# Reviewing a helical minibinder against Speckle-type POZ protein

The binder covered a helical surface of Speckle-type POZ protein from Orchesella cincta, where nonpolar side chains lay among polar and charged ones. It was a 68-residue minibinder that met this surface with two helices. All structures and binding effects described here came from computation, not measurement.

Target sequence, possibly a single domain: MIENETNTLVISDFDDVVVKGMLEYLYTGTTYCMAERAPELLQIAEKYNLEGLKENCEYAMAESLSHENAGMFLVLAHTHNAPHLKQRTVGFINW

Starting binder: SRARRERLRRENRIFLESAKRQHIELLAAQARASGGLSAAEVARQRADFEEFISEVSDEMDEEFERNQ

Structure prediction before any mutation:
Amino acid sequence: MIENETNTLVISDFDDVVVKGMLEYLYTGTTYCMAERAPELLQIAEKYNLEGLKENCEYAMAESLSHENAGMFLVLAHTHNAPHLKQRTVGFINW
Amino acid sequence: SRARRERLRRENRIFLESAKRQHIELLAAQARASGGLSAAEVARQRADFEEFISEVSDEMDEEFERNQ
């Protein structure tokens, strides 16, 4: 027999702002939290195979590159297979 | 100049070492936060990231050689 499950979707590995940001993107094509939460949106976009959102996050992160965040962005670019972010991050440091 | 090139290479090395340390911190957080990562999984992910850093380092060195 197929096991009965609740129909409630629970996304517990991301906080509510990031989940709402993903849902907003799916509904509207944009998300208001991009500037502040792009690294977390990148992760949820990869998990749910949202290539458009993932690319938007890469570009937003590249626009915010700094000496303070470049190391973390390189880690995230490799971990989440984000080639645009990798290219921009390496270029930022090597410049 | 030679001094400028040496400073930039030193700064690149420091950046890459910092990225490796930040990756270790991320793995430690992942090992604590959910079902955990086994020691073997941590070792695999560390080795993979160090290979990636080596490739980035090689790319940076090649750029330096071309710009002499």

Every edit was made to the binder, and each step was compared with the parent, the best design up to that point.

## 1. p.Phe15Ile and p.Asp48Ser

Phe15, in helix 1, lay against the target's Ala70, Gly71, Leu74 and Ile93, while Asp48, in helix 2, hydrogen-bonded to target His78. The variant was predicted to bind on par with the parent, which was retained.

Ile15 still reached Ala70 and Ile93, and Ser48 kept the hydrogen bond. The pose shifted, breaking the salt bridge from binder Glu59 to target Lys86 and rearranging other polar contacts. Each replacement apparently preserved enough of the original chemistry.

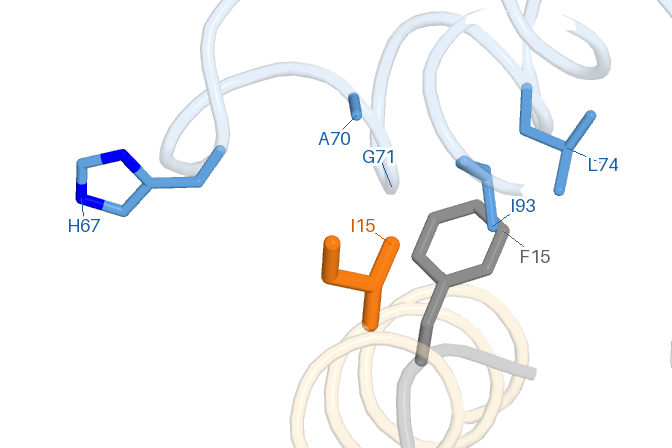
The p.Phe15Ile edit near target Ala70, Gly71, Leu74 and Ile93, with the old side chain gray, the new one orange and target residues blue. Dashes in these pictures mark polar contacts in a single prediction; the discussion ignores those that don't recur across predictions.

## 2. p.Gln22Val

Gln22, in helix 1, touched target Met72 and hydrogen-bonded to its backbone. The variant was predicted to bind more tightly than the parent, and the edit was carried forward.

Val22 gave up that bond but contacted both Met72 and Val75 on the target, and binder Ala19 gained target Leu74. A compact nonpolar side chain seemed to suit this greasy patch better than an amide.

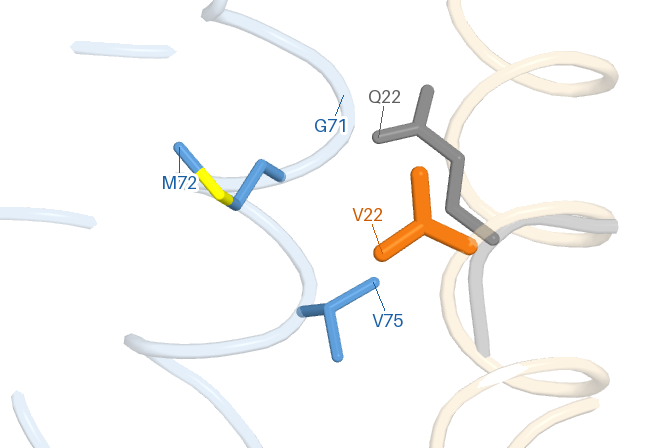
The p.Gln22Val edit beside target Gly71, Met72 and Val75.

## 3. p.Met60Leu and p.Glu63Gln

In helix 2, Met60 rested on the target's Val90, Ile93 and Asn94, and Glu63 grazed Asn94. The pair was predicted to enhance affinity and entered the parent.

Leu60 held Val90 and Ile93 and made a backbone hydrogen bond with Asn94, which Gln63 both leaned on and hydrogen-bonded. A less flexible hydrophobe and a neutral amide may each have helped, but neither was tested alone.

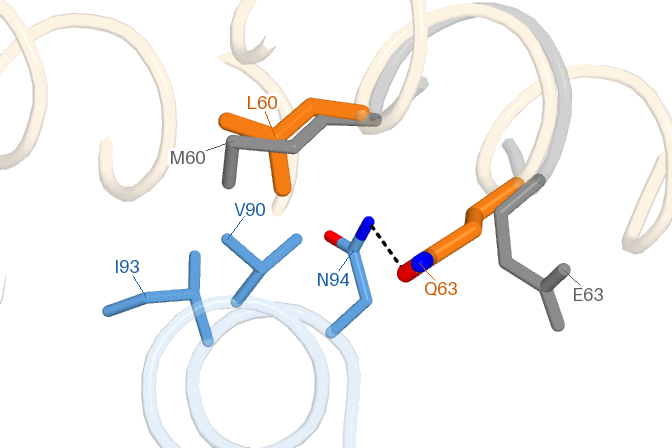
The p.Met60Leu and p.Glu63Gln edits near target Val90, Ile93 and Asn94, with the old binder laid onto the new pose.

## 4. p.Phe49Met

Phe49, in helix 2, sat against target Val75. In predicted binding, the edit was a large step backward and was discarded.

No reliable bound arrangement emerged. Methionine is also nonpolar, so the ring's rigidity and broad face were probably what mattered.

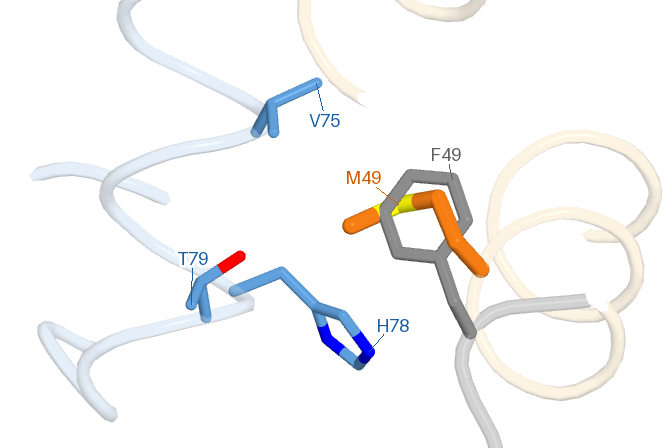
The p.Phe49Met edit near target Val75, His78 and Thr79.

## 5. p.Arg4Leu, p.Ala19Pro, p.Phe49Met and p.Glu59Lys

In helix 1, Arg4 brushed target Trp95 and Ala19 met target Gly71. In helix 2, Phe49 contacted target Val75, and Glu59 paired with target Lys86 while touching Val90. With these edits, the modelled interaction was severely undermined, and the parent stayed.

The binder could not be placed with confidence. The p.Phe49Met edit had done that alone, so the others could not be judged, although proline strains helices and Lys59 would have faced a like charge.

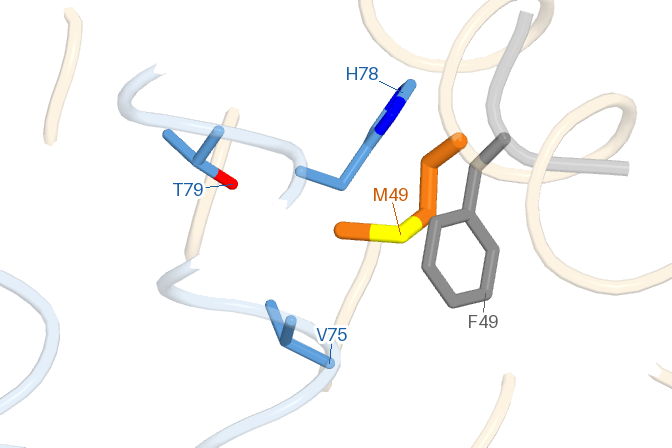
The p.Phe49Met edit near target Val75, His78 and Thr79, with the variant laid onto the earlier pose.

## 6. p.Glu11Ile, p.Phe15Tyr, p.Leu60Ile and p.Gln63Leu

Glu11, in helix 1, skimmed target His67 and Ile93, and Phe15 lay among the target's Ala70, Gly71, Leu74, Thr89 and Ile93. Leu60 and Gln63 had the contacts formed in step 3. The variant was expected to bind far more weakly than the parent and was dropped.

Its placement was uncertain. A buried tyrosine hydroxyl, a β-branched residue at 60 or the lost amide at 63 might have contributed, but no edit was isolated.

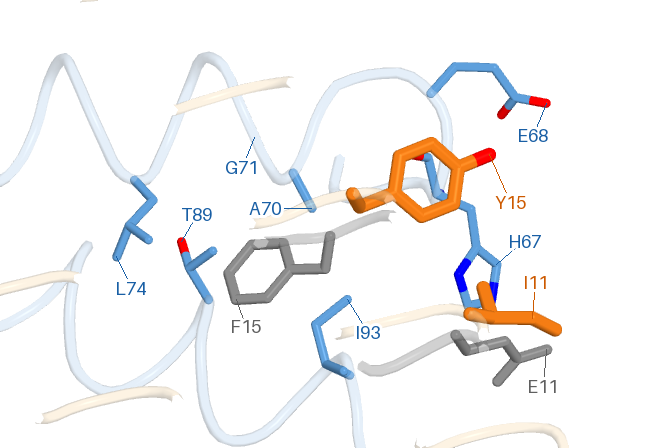
The p.Phe15Tyr and p.Glu11Ile edits near target His67, Ala70, Leu74 and Ile93, with the variant laid onto the earlier pose.

## 7. p.Phe15Ser and p.Phe64His

Phe15 occupied the same largely nonpolar patch, whereas Phe64, in helix 2, only grazed target Asn94. The variant was predicted to bind much more loosely than the parent and was not kept.

No dependable complex was obtained. Phe15 had more contact to lose, making it the likelier cause, though this step could not separate the edits.

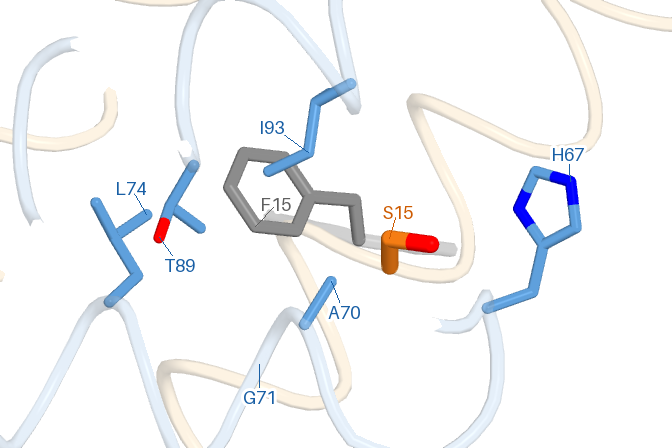
The p.Phe15Ser edit near target Ala70, Gly71, Leu74, Thr89 and Ile93.

## 8. p.Ser54Asp

Ser54, in helix 2, had no lasting contact with the target. The edit was predicted to lower affinity sharply and was set aside.

The model found no convincing binding position, which the contacts did not explain. Aspartate, a poor helix former, might have unsettled this already acidic helix.

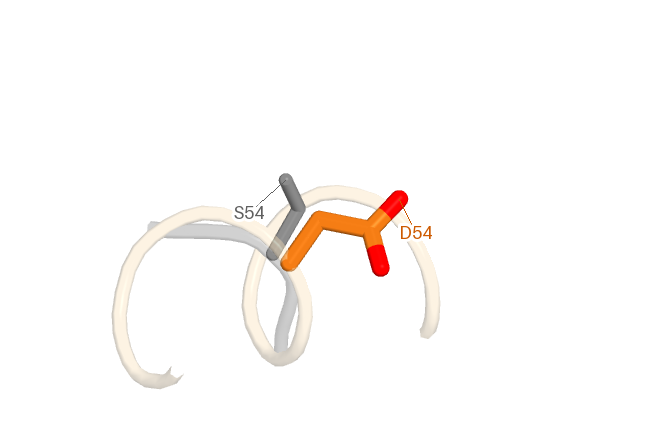
The p.Ser54Asp edit, with no target residue close enough to be drawn.

## 9. p.Phe15Ser

This edit alone replaced the ring that spanned the target's Ala70, Gly71, Leu74, Thr89 and Ile93. In computed binding, it was a major setback, and Phe15 remained.

Again the binder had no trustworthy placement, so this edit sufficed to account for step 7. Small, polar serine presumably left bare a patch that isoleucine had partly covered.

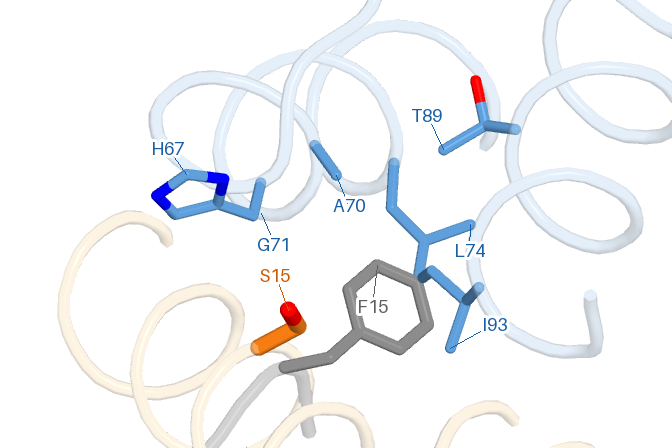
The lone p.Phe15Ser edit near target Ala70, Gly71, Leu74, Thr89 and Ile93.

## 10. p.Leu8Met, p.Leu26Arg, p.Ser34Pro and p.Gln45Lys

In helix 1, Leu8 brushed target Ile93 and Asn94, and Leu26 rested on target Leu9 and Thr79. Ser34, in the loop, and Gln45, in helix 2, made no steady contact. Once these edits were made, the predicted interaction was strengthened, and all were carried forward.

Met8 grazed Asn94, and Arg26 lightly touched the target's Gln43, Val75, Leu76 and His80. Pro34 and Lys45 still lacked stable contacts. Binder Phe49 regained target His78, while binder Gln63 lost its hydrogen bond. These changes did not clearly explain the gain, and no single edit could be credited.

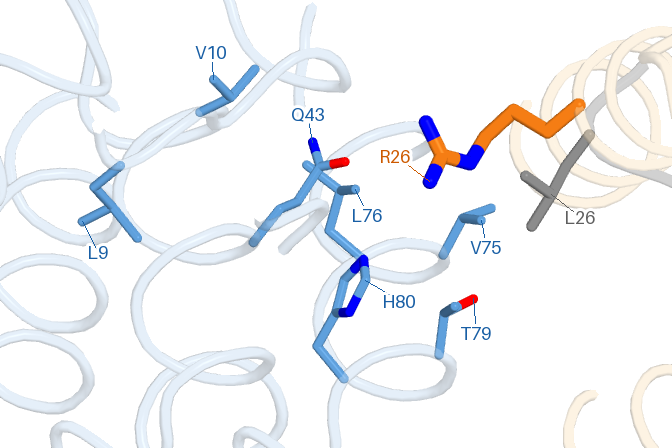
The p.Leu26Arg edit near target Leu9, Gln43, Val75, Leu76, Thr79 and His80.

## 11. p.Phe49Met

In the new parent, Phe49 contacted both Val75 and His78 of the target. The variant was expected to show much weaker binding and was discarded.

As in step 4, no credible complex resulted. The repeat in a different background supported the inference that a flexible chain could not replace this ring.

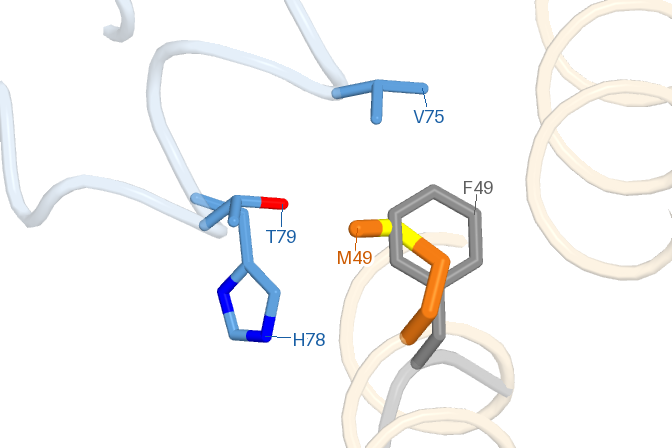
The p.Phe49Met edit near target Val75, His78 and Thr79, with the variant laid onto the earlier pose.

## 12. p.Glu11Arg

Glu11 by now made no persistent target contact. In predicted binding, the variant was hard to distinguish from the parent, and the edit was not adopted.

Arg11 lay against target Ile93 and hydrogen-bonded to its backbone. At this edge of the interface, the bond may have barely repaid the cost of displacing water and ordering a long side chain.

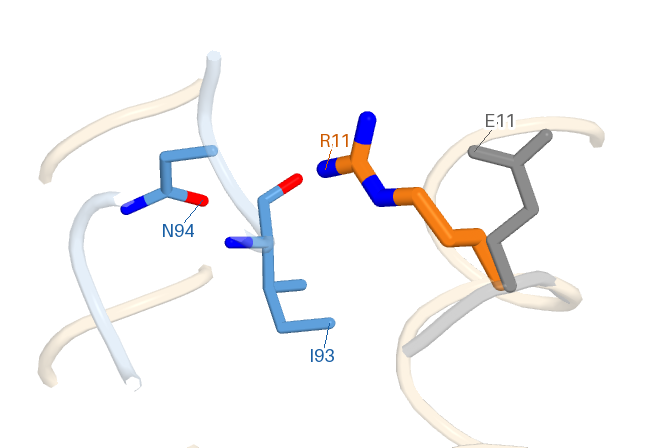
The p.Glu11Arg edit beside target Ile93 and Asn94.

## 13. p.Asn12His

Asn12, in helix 1, only skimmed target Ile93 and Asn94. The edit was predicted to preserve affinity, and the parent was unchanged.

His12 hydrogen-bonded to Asn94, but water probably competed well for this peripheral partner.

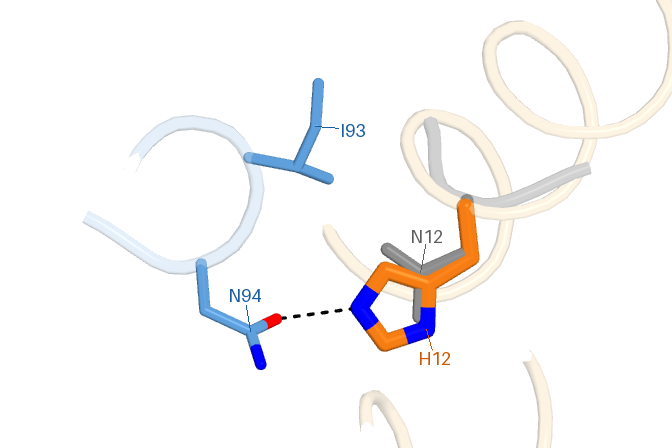
The p.Asn12His edit beside target Ile93 and Asn94.

## 14. p.Phe15His

Phe15 still covered the target's Ala70, Gly71, Leu74, Thr89 and Ile93. In modelled binding, the edit fell far behind the parent and was dropped.

The bound position was unresolved. Histidine is aromatic but polar, and isoleucine had been tolerated in step 1, so hydrophobic bulk seemed more important here than a ring.

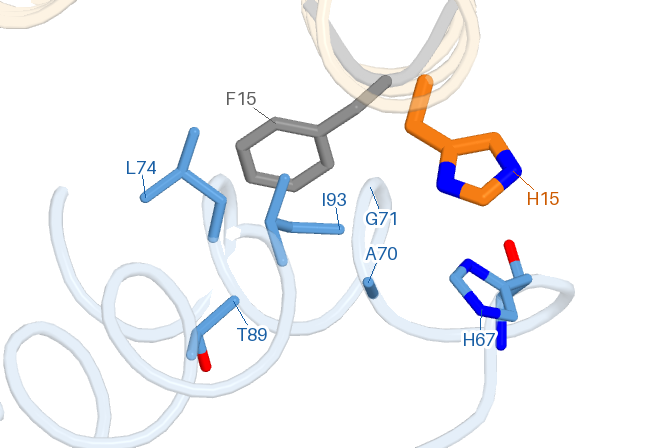
The p.Phe15His edit near target Ala70, Gly71, Leu74, Thr89 and Ile93, with the variant laid onto the earlier pose.

## 15. p.Glu11Arg and p.Asn12His

Glu11 had no steady partner, and Asn12 lightly touched target Ile93 and Asn94. With both edits made, the predicted interaction stayed about the same, so the parent stood.

Arg11 hydrogen-bonded to the backbone of target Ile93 and Trp95, His12 bonded to target Asn94, and binder Met8 settled against Asn94. Even combined, these edge contacts appeared to add little.

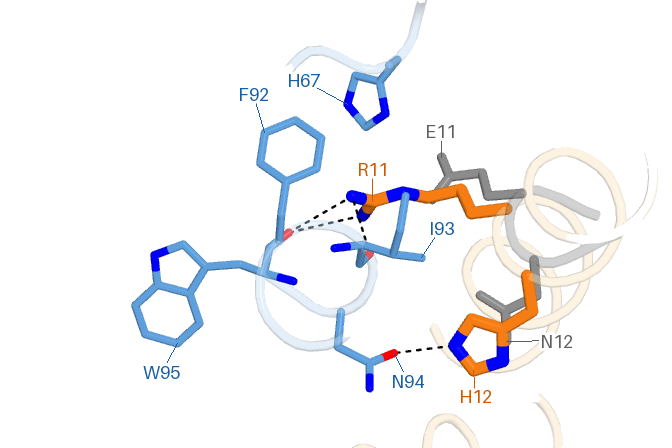
The p.Glu11Arg and p.Asn12His edits near target Ile93, Asn94 and Trp95.

## 16. p.Ala19Asp

Ala19 fitted against target Gly71 and Leu74. The variant was expected to bind far more weakly than the parent and was not kept.

No reliable docking was found. Aspartate probably forced a larger, charged group into a close nonpolar contact.

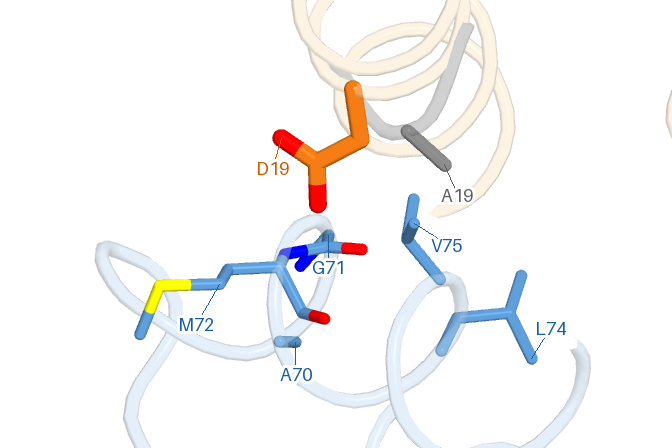
The p.Ala19Asp edit near target Gly71, Leu74 and Val75, with the variant laid onto the earlier pose.

## The resulting design

The best design came from step 10 and combined p.Leu8Met, p.Gln22Val, p.Leu26Arg, p.Ser34Pro, p.Gln45Lys, p.Met60Leu and p.Glu63Gln. It was predicted to bind far better than the start, with a confidently modelled interface.

Final binder: SRARRERMRRENRIFLESAKRVHIERLAAQARAPGGLSAAEVARKRADFEEFISEVSDELDEQFERNQ

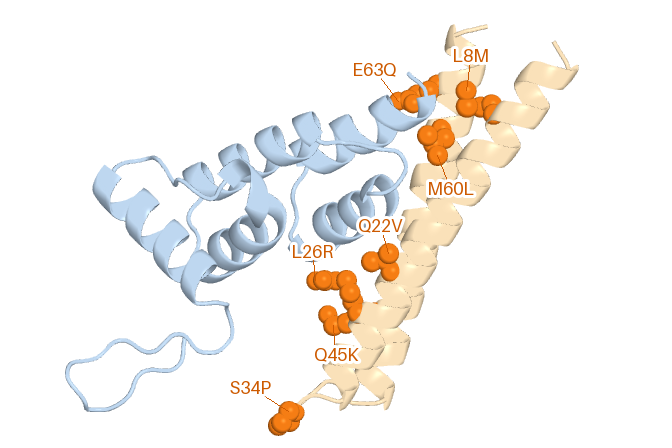
The whole final complex, with the target pale blue, the binder pale orange and side chains that differ from the start as orange spheres.

## What this target wants

The predictions favored a nonpolar core. On binder helix 1, that meant a bulky hydrophobe at 15 over target Ala70, Leu74 and Ile93, a small residue at 19 against Gly71, and valine at 22 against Met72 and Val75. On helix 2, they favored phenylalanine at 49 against target Val75 and His78, and the pairing of Leu60 with Gln63 near target Val90, Ile93 and Asn94.

Binder His23, Phe52 and Val56 also packed against the target but were never varied. Binder Asp48 hydrogen-bonded to target His78, and binder Glu59 paired with target Lys86, though neither was tested alone.

The predictions argued against serine or histidine at binder position 15, methionine at 49, and aspartate at 19 or 54. Extra hydrogen bonds from positions 11 and 12 brought no clear predicted gain.